# Shaping an antibody against a MaoC dehydratase-like protein

The target is a MaoC dehydratase-like protein from Actinophytocola, and the sequence used here may be just one domain of it. The site is a patch of strands and adjoining loops, with exposed backbone and a mix of nonpolar, polar and charged side chains. The binder is an antibody Fv, made of heavy and light variable domains. All structures and effects on binding described here are a model's predictions, and none has been measured.

Target sequence: MENLPELRLRPDLLDTVRYAAAMWEFQLLHFDHERARVEGLERSIVQGPLLGTYLARVLAPAGEVEHLEWRNHAVVPVGTDLVCGGTVDPETGAADVWIRNGDGTTVVTGSARVRS

Starting design: VH: EVQLQESGPSLVKPSQTLSLTCSVTGDSVAYYGRSWIRKFPGNKLEYMGYIDFRGDAEYHPSLKSRISITRDTSKNQHYLQLSSVTTEDTATYYCANYDLNYWGEGTLVTVSA VL: DIVLTQSPATLSVTPGDSVSLSCRASQSVRKNLHWYQQKSHESPRLLIKYTTESASGIPSRFSGSGSGTDFTLSINSVETEDFGMYFCQQSRSEPPTFGGGTKLEIK

This is the structural model for those sequences.
């Protein structure tokens, strides 16, 4: 297993709007910090599927992604610093990928297969 | 700083329901899933289950018929209920983050007549 | 369930010695193997996550290695504060499981 290059991001409100426009999905919880507070959250949150796209970006240096599945384990507030990474077996193309927040907590895990 | 603290009765009679509370400070149970783990006499650790950030629970298959994990986001607490206990359920009970990187202090629960 | 077998059960050492603790999985857990320390009357403390990654605040004398089914926690130059129980834990397959532990004690 070899380490994939790390991807460091801080999703902002513009990122959530761009995702919503691309996917035709508009919930105020992702755009309005005050609506998030009414729902018991500190601020607006990043869409789960948008986090999944970051895993695809982590995998891109390893080759063509043939399969990717993931699970979101936590809410990610807008403006959270994220580190995305993983490992790949260069012989089989099997990969494990992850996203961690600034506390080092793993907020997304995924598994994939890539063809180099 | 995230802190977790277990509370509840330290003695439970057989056939009763064991009920524990985990109180969380420093982050929100609405953001992160929480797990329950127990440690038996003899240092055997058992993962019991968790409740995810959506409020959906998953349980160890051996406990599924008698375990319930719930939460109250307004109180920032999550709860463990284990029904029909026997002396085999005597253990120290811990709450933790879903990925087990932060643990509570643990609370010893003894099941005896 | 994936069974994790830790060896030795007890390891007696003098402060300053370097030691290795073994964890063997009944089937591959790839790199999803984590190490915890538990001292008397304390909660488990994460030392190493994903085989090799030090948790925040962990002294550099702790390191992890391995993959698949065979894993090692190494303690370089044991200090008196290091005595206690050490557990491995896998997160590859549900449910997560723990090893039976290795007790590190003063010789």
């Amino acid at each position: 297993m070899e380490n994939l290059p790390e991807l460091r991001l801080r999703p902002d409100l513009l990122d959530t709007v761009r995702y919503a426009a691309a996917m035709w999905e508009f919930q105020l919880l992702h755009f309005d910090h005050e609506r998030a507070r009414v729902e018991g959250l500190e601020r607006s949150i990043v869409q789960g599927p948008l986090l999944g796209t970051y895993l695809a970006r982590v995998l891109a240096p390893a080759g063509e992604v043939e399969h990717l599945e993931w699970r979101n384990h936590a809410v990610v507030p807008v403006g959270t610093d994220l580190v995305c990474g993983g490992t790949v077996d260069p012989e089989t193309g099997a990969a494990d990928v992850w996203i961690r927040n600034g506390d080092g907590t793993t907020v997304v895990t995924g598994s994939a297969r890539v063809r180099s | 700083e995230v802190q977790l603290q277990e509370s509840g009765p330290s003695l439970v009679k057989p056939s009763q329901t064991l009920s524990l509370t985990c109180s969380v400070t420093g982050d929100s149970v609405a953001y992160y899933g929480r797990s329950w783990i127990r440690k038996f006499p003899g240092n055997k650790l058992e993962y019991m289950g968790y409740i995810d950030f959506r409020g959906d629970a998953e349980y160890h298959p051996s406990l599924k018929s008698r375990i319930s994990i719930t939460r109250d986001t307004s109180k920032n607490q999550h709860y463990l209920q284990l029904s029909s206990v026997t002396t085999e359920d005597t253990a120290t009970y811990y709450c933790a983050n879903y990925d087990l990187n932060y643990w509570g202090e643990g609370t010893l629960v003894t099941v005896s007549a | 369930d994936i069974v994790l077998t830790q060896s030795p059960a007890t390891l007696s050492v003098t402060p300053g010695d370097s030691v290795s603790l073994s964890c063997r999985a009944s089937q591959s857990v790839r790199k999803n193997l984590h190490w915890y320390q538990q001292k008397s009357h304390e909660s488990p403390r994460l030392l190493i996550k994903y085989t090799t990654e030090s948790a925040s605040g962990i002294p550099s004398r702790f390191s992890g290695s391995g993959s698949g089914t065979d894993f090692t926690l190494s303690i370089n130059s044991v200090e008196t504060e290091d005595f206690g129980m050490y557990f491995c834990q896998q997160s590859r397959s549900e449910p997560p499981t723990f090893g039976g532990g290795t007790k590190l004690e003063i010789k």

Residues are numbered sequentially along each chain, without an antibody numbering scheme.

At the start, heavy Y31, Y32, F53 and Y98 gather around target residues N72 to V75 and neighbouring loops. Light R30 and R92 form salt bridges with target D96, and light E53 forms one with target R100. Each step mutates the working design, meaning the best so far, and is judged against it.

## Step 1: Heavy 98 and light 55

What happens if we mutate Y to N at heavy position 98 and A to L at light position 55? The predicted effect is neutral, and the working design stays as it is.

Heavy Y98, in CDR-H3, rests against target H73 and T105 and hydrogen bonds to the backbone of T106. The shorter asparagine keeps none of these contacts. Light position 55, in CDR-L2, makes no lasting contact with either side chain. The tyrosine's contacts may be dispensable here, though the leucine could be masking a loss.

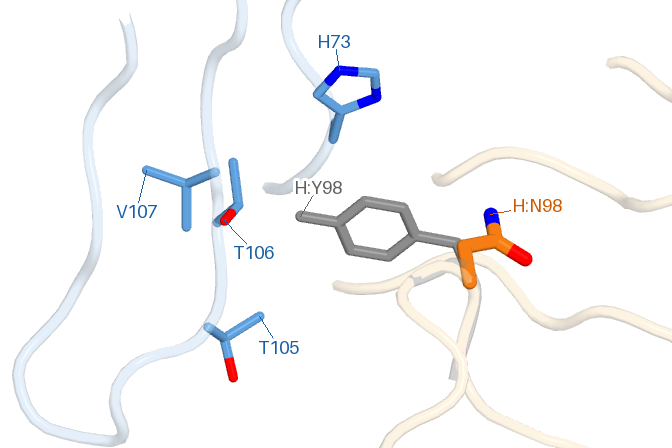
Y to N at heavy position 98 beside target H73, T105 and T106, with the old side chain in gray, the new one in orange and target residues in blue. Throughout, dashed lines are the polar contacts of just the one model drawn; some don't hold up in repeat predictions, and the text doesn't count them.

## Step 2: Heavy 32 and light 30

How does the design respond to Y to E at heavy position 32 with R to E at light position 30? The predicted effect is strongly negative, so neither is kept.

Heavy Y32, in CDR-H1, lies against target A74 and T105 and hydrogen bonds to target N101. Light R30, in CDR-L1, pairs with target D96. The mutant cannot be placed on the target with confidence. Losing a ring and putting an acid opposite an acid are both plausible causes.

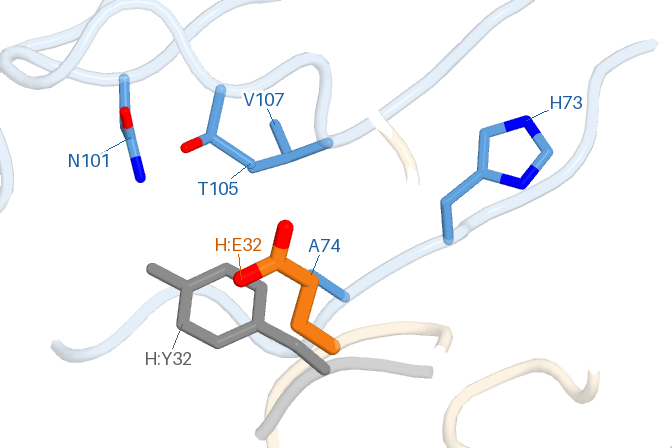
Y to E at heavy position 32, near target A74, N101 and T105.

## Step 3: Heavy 98 and 101

What comes of Y to T at heavy position 98 together with N to G at heavy position 101? The pair has a large negative predicted effect and is dropped.

No reliable binding arrangement emerges. Threonine is too short to stand in for the ring on target H73 and T105, but step 1 gave up those contacts without apparent cost. Heavy N101 only grazes target T105, so the contacts explain little. Glycine might loosen CDR-H3, where both mutations sit.

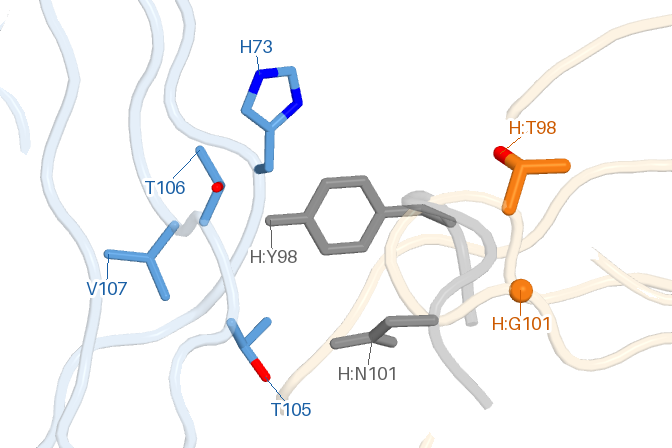
Y to T at heavy position 98 and N to G at heavy position 101, with target H73, T105 and T106.

## Step 4: Heavy 53 and light 30

Where do F to N at heavy position 53 and R to Q at light position 30 lead? The working design is retained, because the predicted effect is strongly negative.

Heavy F53, in CDR-H2, covers target N72, H73, A74 and V75. Asparagine offers much less nonpolar surface, while glutamine lacks the charge that light R30 presents to target D96. Either loss could explain why the mutant's position on the target becomes uncertain.

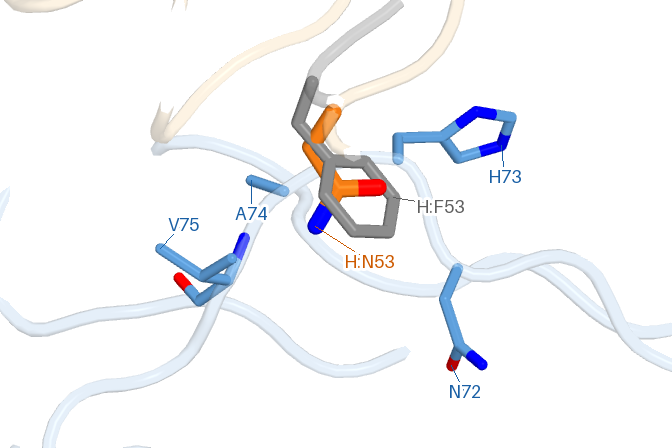
F to N at heavy position 53, alongside target N72 to V75.

## Step 5: Heavy 31 and 53

What about Y to G at heavy position 31 and F to Q at heavy position 53? Again the predicted effect is negative by a wide margin, and both are discarded.

Heavy Y31, in CDR-H1, nestles against target L41, V75 and P77, and hydrogen bonds to the backbone of E42. Its own backbone pairs with that of target V75. These mutations remove two rings that meet at V75, and no dependable complex is predicted. Their shared nonpolar surface probably matters, although the two losses cannot be weighed separately.

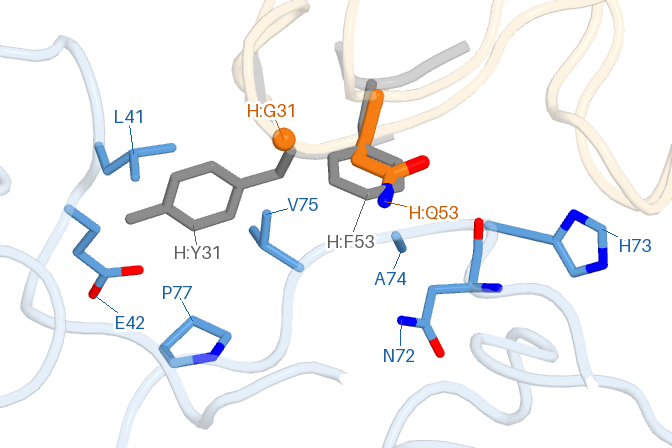
Y to G at heavy position 31 and F to Q at heavy position 53, with target L41, E42, N72 to V75 and P77.

## Step 6: Heavy 53

What does F to Y at heavy position 53 do by itself? Its predicted effect is negligible, so phenylalanine stays.

Tyrosine covers the same stretch, target N72 to V75, and its hydroxyl adds no hydrogen bond to the target. Alongside steps 4 and 5, this suggests that the ring is the useful feature.

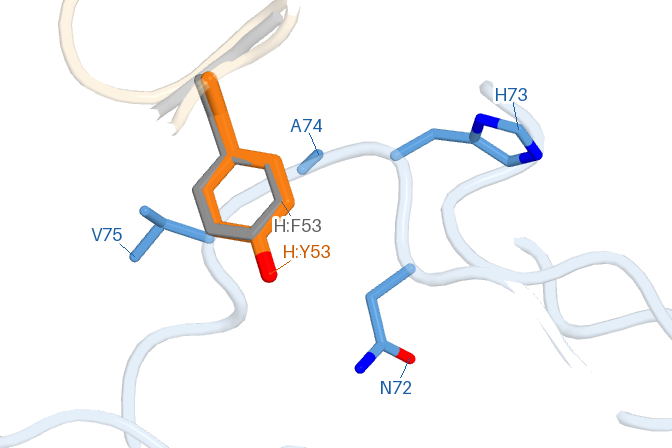
F to Y at heavy position 53, against target N72, H73, A74 and V75.

## Step 7: Heavy 31 and 101

How do Y to W at heavy position 31 and Y in place of N at heavy position 101 fare? The predicted effect is sharply negative, and neither carries forward.

The mutant has no trustworthy placement. Tryptophan is bulkier than tyrosine and lacks its hydroxyl, so it may fit poorly among target L41, E42 and V75. Yet heavy N101, despite only brushing target T105, has now been replaced in two large setbacks and could have a structural role.

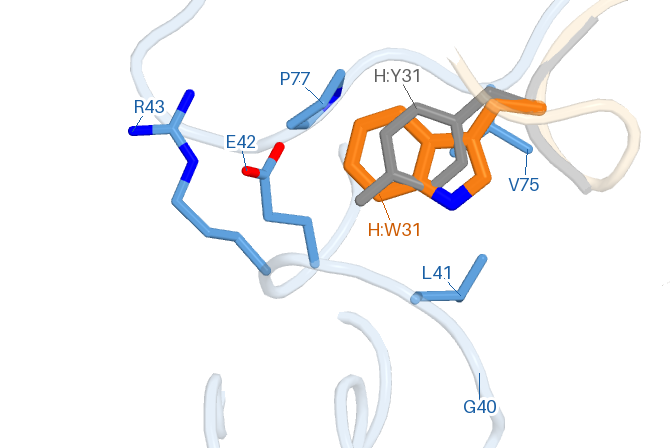
Y to W at heavy position 31, near target L41, E42, V75 and P77.

## Step 8: Heavy 33 and light 50

What follows from G to D at heavy position 33 and Y to R at light position 50? The predicted effect is positive, and this becomes the working design.

Heavy G33, in CDR-H1, scarcely reaches target H73. Aspartate packs against that histidine and hydrogen bonds to it, and their backbones pair as well. In CDR-L2, light Y50 leans on target R100, whereas arginine hydrogen bonds to target T87 and lies against W98. Its long, flat-tipped side chain suits an aromatic neighbour.

Other contacts shift too. Heavy D99 now packs against target T106 and hydrogen bonds to its side chain and backbone. Heavy Y98 lets go of target T105 and T106, and light R92 loses its salt bridge to target D96. The gain could come from either mutation or both.

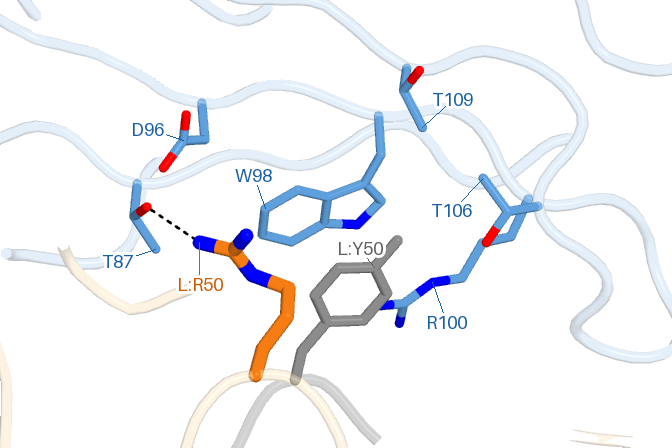
Y to R at light position 50, with target T87, W98 and R100.

## Step 9: Heavy 30

Does A to S at heavy position 30 make a difference? The predicted effect is about nil, and alanine remains.

In CDR-H1, the alanine brushes target L41 and V75, while serine brushes only V75. The position seems too peripheral for an added hydroxyl to matter.

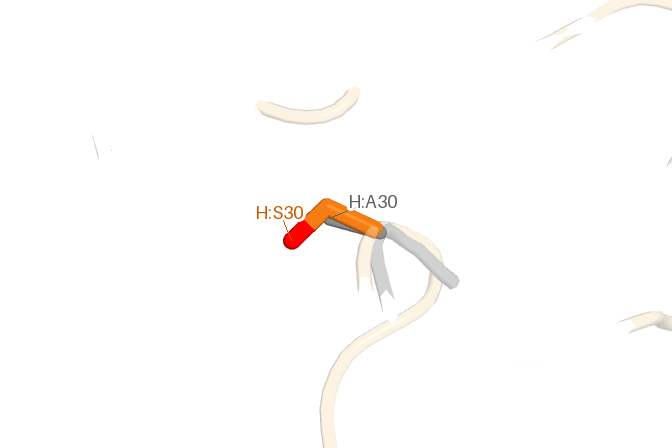
A to S at heavy position 30, with no target residue close enough to be drawn.

## Step 10: Heavy 58 and light 49

What if we combine E to I at heavy position 58 with K to R at light position 49? Together they have a positive predicted effect, and both join the working design.

Light K49, a framework residue, hydrogen bonds to target T106 and sits near the like charge of target R100. Arginine keeps that charge but packs against R100 and hydrogen bonds to the backbone of target G104 instead. Flat arginine groups can stack, which may offset their repulsion. Heavy position 58, in CDR-H2, only skims target R71 before and after. The visible contact gain is on the light chain, but the isoleucine may contribute.

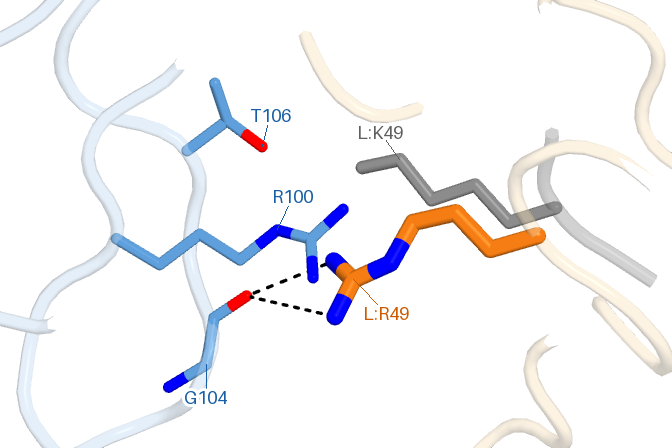
K to R at light position 49, among target R100, G104 and T106.

## Step 11: Light 53

What is the result of E to L at light position 53? Here the predicted effect is negative, and glutamate is retained.

Light E53, in CDR-L2, forms a salt bridge with target R100, while leucine makes no stable contact. Light R49 also loses its hold on target R100 and G104. The acid probably does two jobs, binding R100 and making the nearby positive charges tolerable.

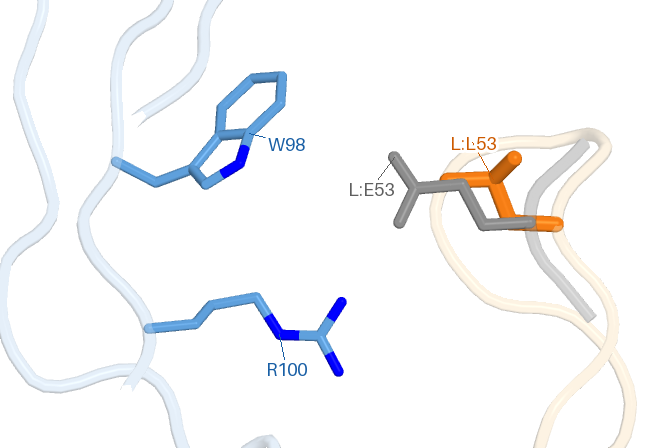
E to L at light position 53, near target W98 and R100.

## Step 12: Heavy 98 and 99

How do Y to H at heavy position 98 and D to F at heavy position 99 play out in CDR-H3? Their predicted effect is negative, so both are set aside.

Histidine rests on target H73, as tyrosine does. Phenylalanine touches target H73, T106 and T109, but cannot make the aspartate's hydrogen bonds to T106. Wider packing may be a poor trade for those bonds, though the histidine could also carry a cost.

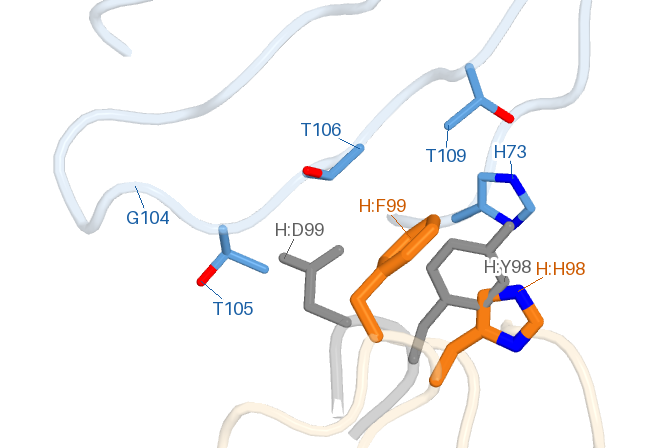
Y to H at heavy position 98 and D to F at heavy position 99, with target H73, T106 and T109.

## Step 13: Heavy 98

What does Y to T at heavy position 98 do alone? With a negative predicted effect, it leaves the working design unchanged.

Threonine still touches target H73, and light E94 even gains a salt bridge with target R71, so the contacts do not explain the decline. The ring may cover H73 better in the current arrangement. Asparagine was tolerated in step 1, but that was before the contacts here shifted.

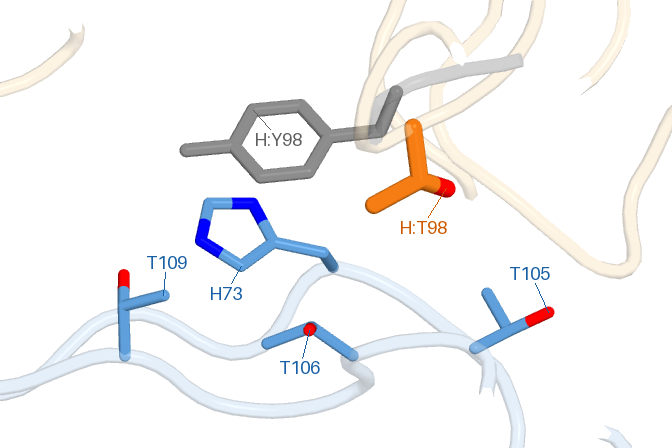
Y to T at heavy position 98, beside target H73, T105, T106 and T109.

## Step 14: Heavy 34

And R to W at heavy position 34? The predicted effect is positive, and tryptophan enters the working design.

Neither side chain at this CDR-H1 position holds a contact with the target, leaving no direct explanation. Tryptophan might pack better within the antibody and steady the neighbouring heavy D33.

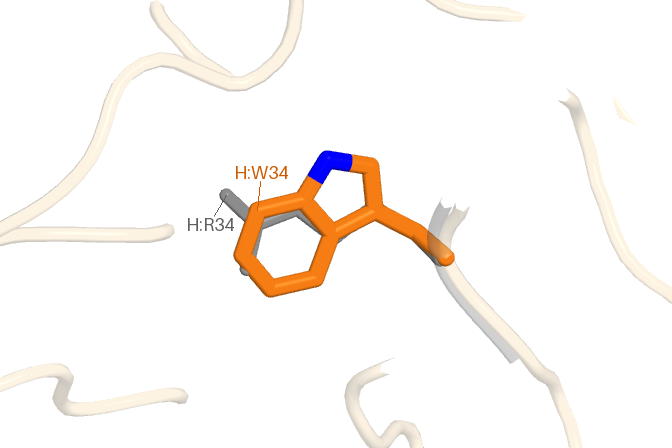
R to W at heavy position 34, with no target residue near enough to show.

## Step 15: Light 96

What changes with P to Y at light position 96? The predicted effect is essentially neutral, so proline is kept.

This CDR-L3 position makes no persistent target contact with either residue. Unlike in step 14, adding a ring away from the target brings no evident benefit.

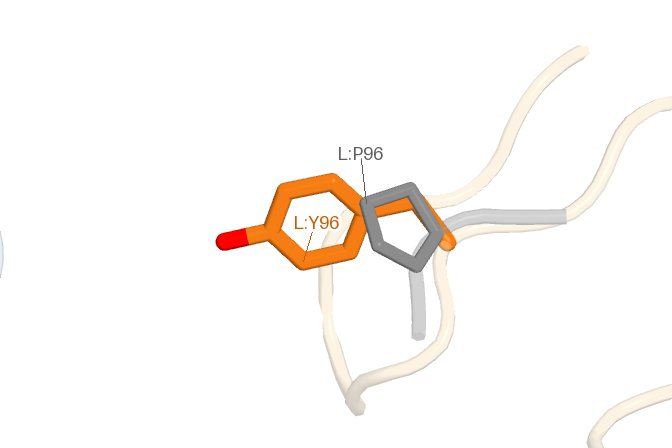
P to Y at light position 96, with no target residue within drawing range.

## Step 16: Heavy 31 and light 32

How does the design take Y to I at heavy position 31 and N to D at light position 32? The predicted effect is strongly negative, and the pair is rejected.

Isoleucine preserves the packing and backbone pairing with target V75 but loses L41 and the hydrogen bond to E42. In CDR-L1, light N32 hydrogen bonds to target D96, whereas aspartate confronts it with a like charge. Light R92 regains its salt bridge to D96, which evidently does not compensate. Both mutations offer plausible reasons for the drop.

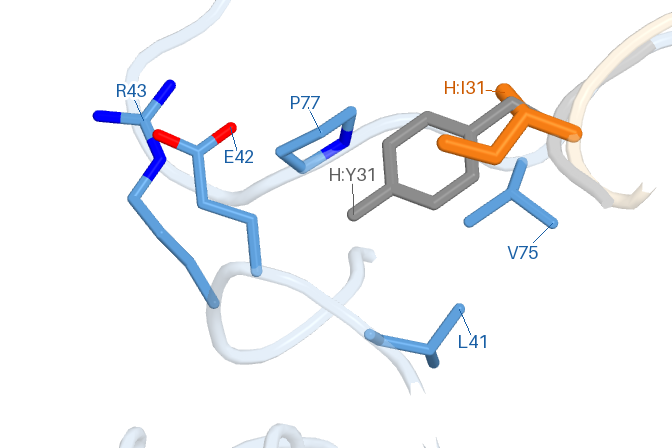
Y to I at heavy position 31, with target L41, E42, V75 and P77.

## Step 17: Heavy 98 and light 32

What do Y to R at heavy position 98 and N to G at light position 32 bring? The predicted effect comes out negative, and neither is adopted.

Heavy Y98 by now both packs against and hydrogen bonds to target H73, and arginine does the same. Glycine, however, gives up the hydrogen bond to target D96. Light R50 also loses its bond to target T87, and heavy D27 comes near the like charge of target D103. A weakened light-chain grip may be responsible, though the arginine cannot be excluded.

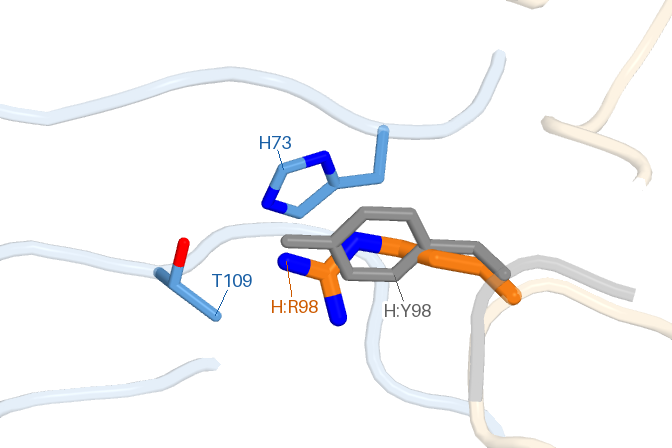
Y to R at heavy position 98, next to target H73 and T109.

## The resulting design

The best design overall is the one from step 14. It carries G to D at 33, R to W at 34 and E to I at 58 in the heavy chain, plus K to R at 49 and Y to R at 50 in the light chain. The combined predicted effect is strongly positive relative to the start, and the interface is modelled with confidence.

Final design: VH: EVQLQESGPSLVKPSQTLSLTCSVTGDSVAYYDWSWIRKFPGNKLEYMGYIDFRGDAIYHPSLKSRISITRDTSKNQHYLQLSSVTTEDTATYYCANYDLNYWGEGTLVTVSA VL: DIVLTQSPATLSVTPGDSVSLSCRASQSVRKNLHWYQQKSHESPRLLIRRTTESASGIPSRFSGSGSGTDFTLSINSVETEDFGMYFCQQSRSEPPTFGGGTKLEIK

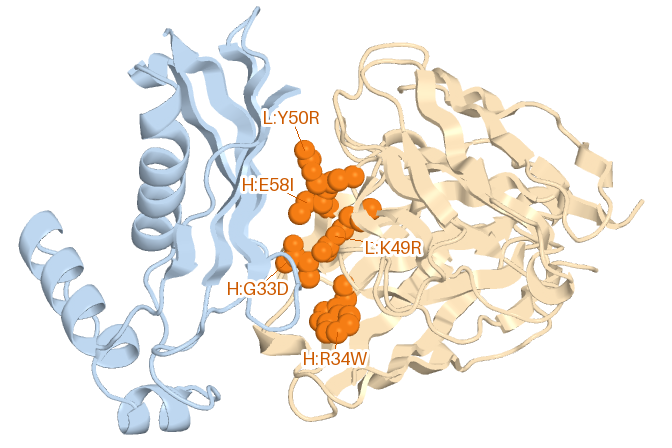
The final complex, with the target in pale blue, the binder in pale orange and the side chains that differ from the start as orange spheres.

## What this target wants from a binder

On the heavy chain, the predictions favor aromatic cover for target N72 to V75 and the adjacent loops: tyrosine at 31 and 32, phenylalanine or tyrosine at 53, and tyrosine at 98 in the final arrangement. They also favor aspartates at heavy 33 and 99, which hydrogen bond to target H73 and T106. Tryptophan at heavy 34 appears to help indirectly.

On the light chain, they favor R30 and N32 facing target D96, R50 reaching target T87 and W98, and R49 beside target R100, with E53 supplying the opposite charge.

The predictions argue against acids facing target D96, small or polar replacements for the rings around target V75, and nonpolar replacements for light E53 or heavy D99. Replacing heavy N101 also looks risky. Much of this rests on paired mutations, and the clearest single-position evidence supports heavy W34, heavy Y98 and light E53.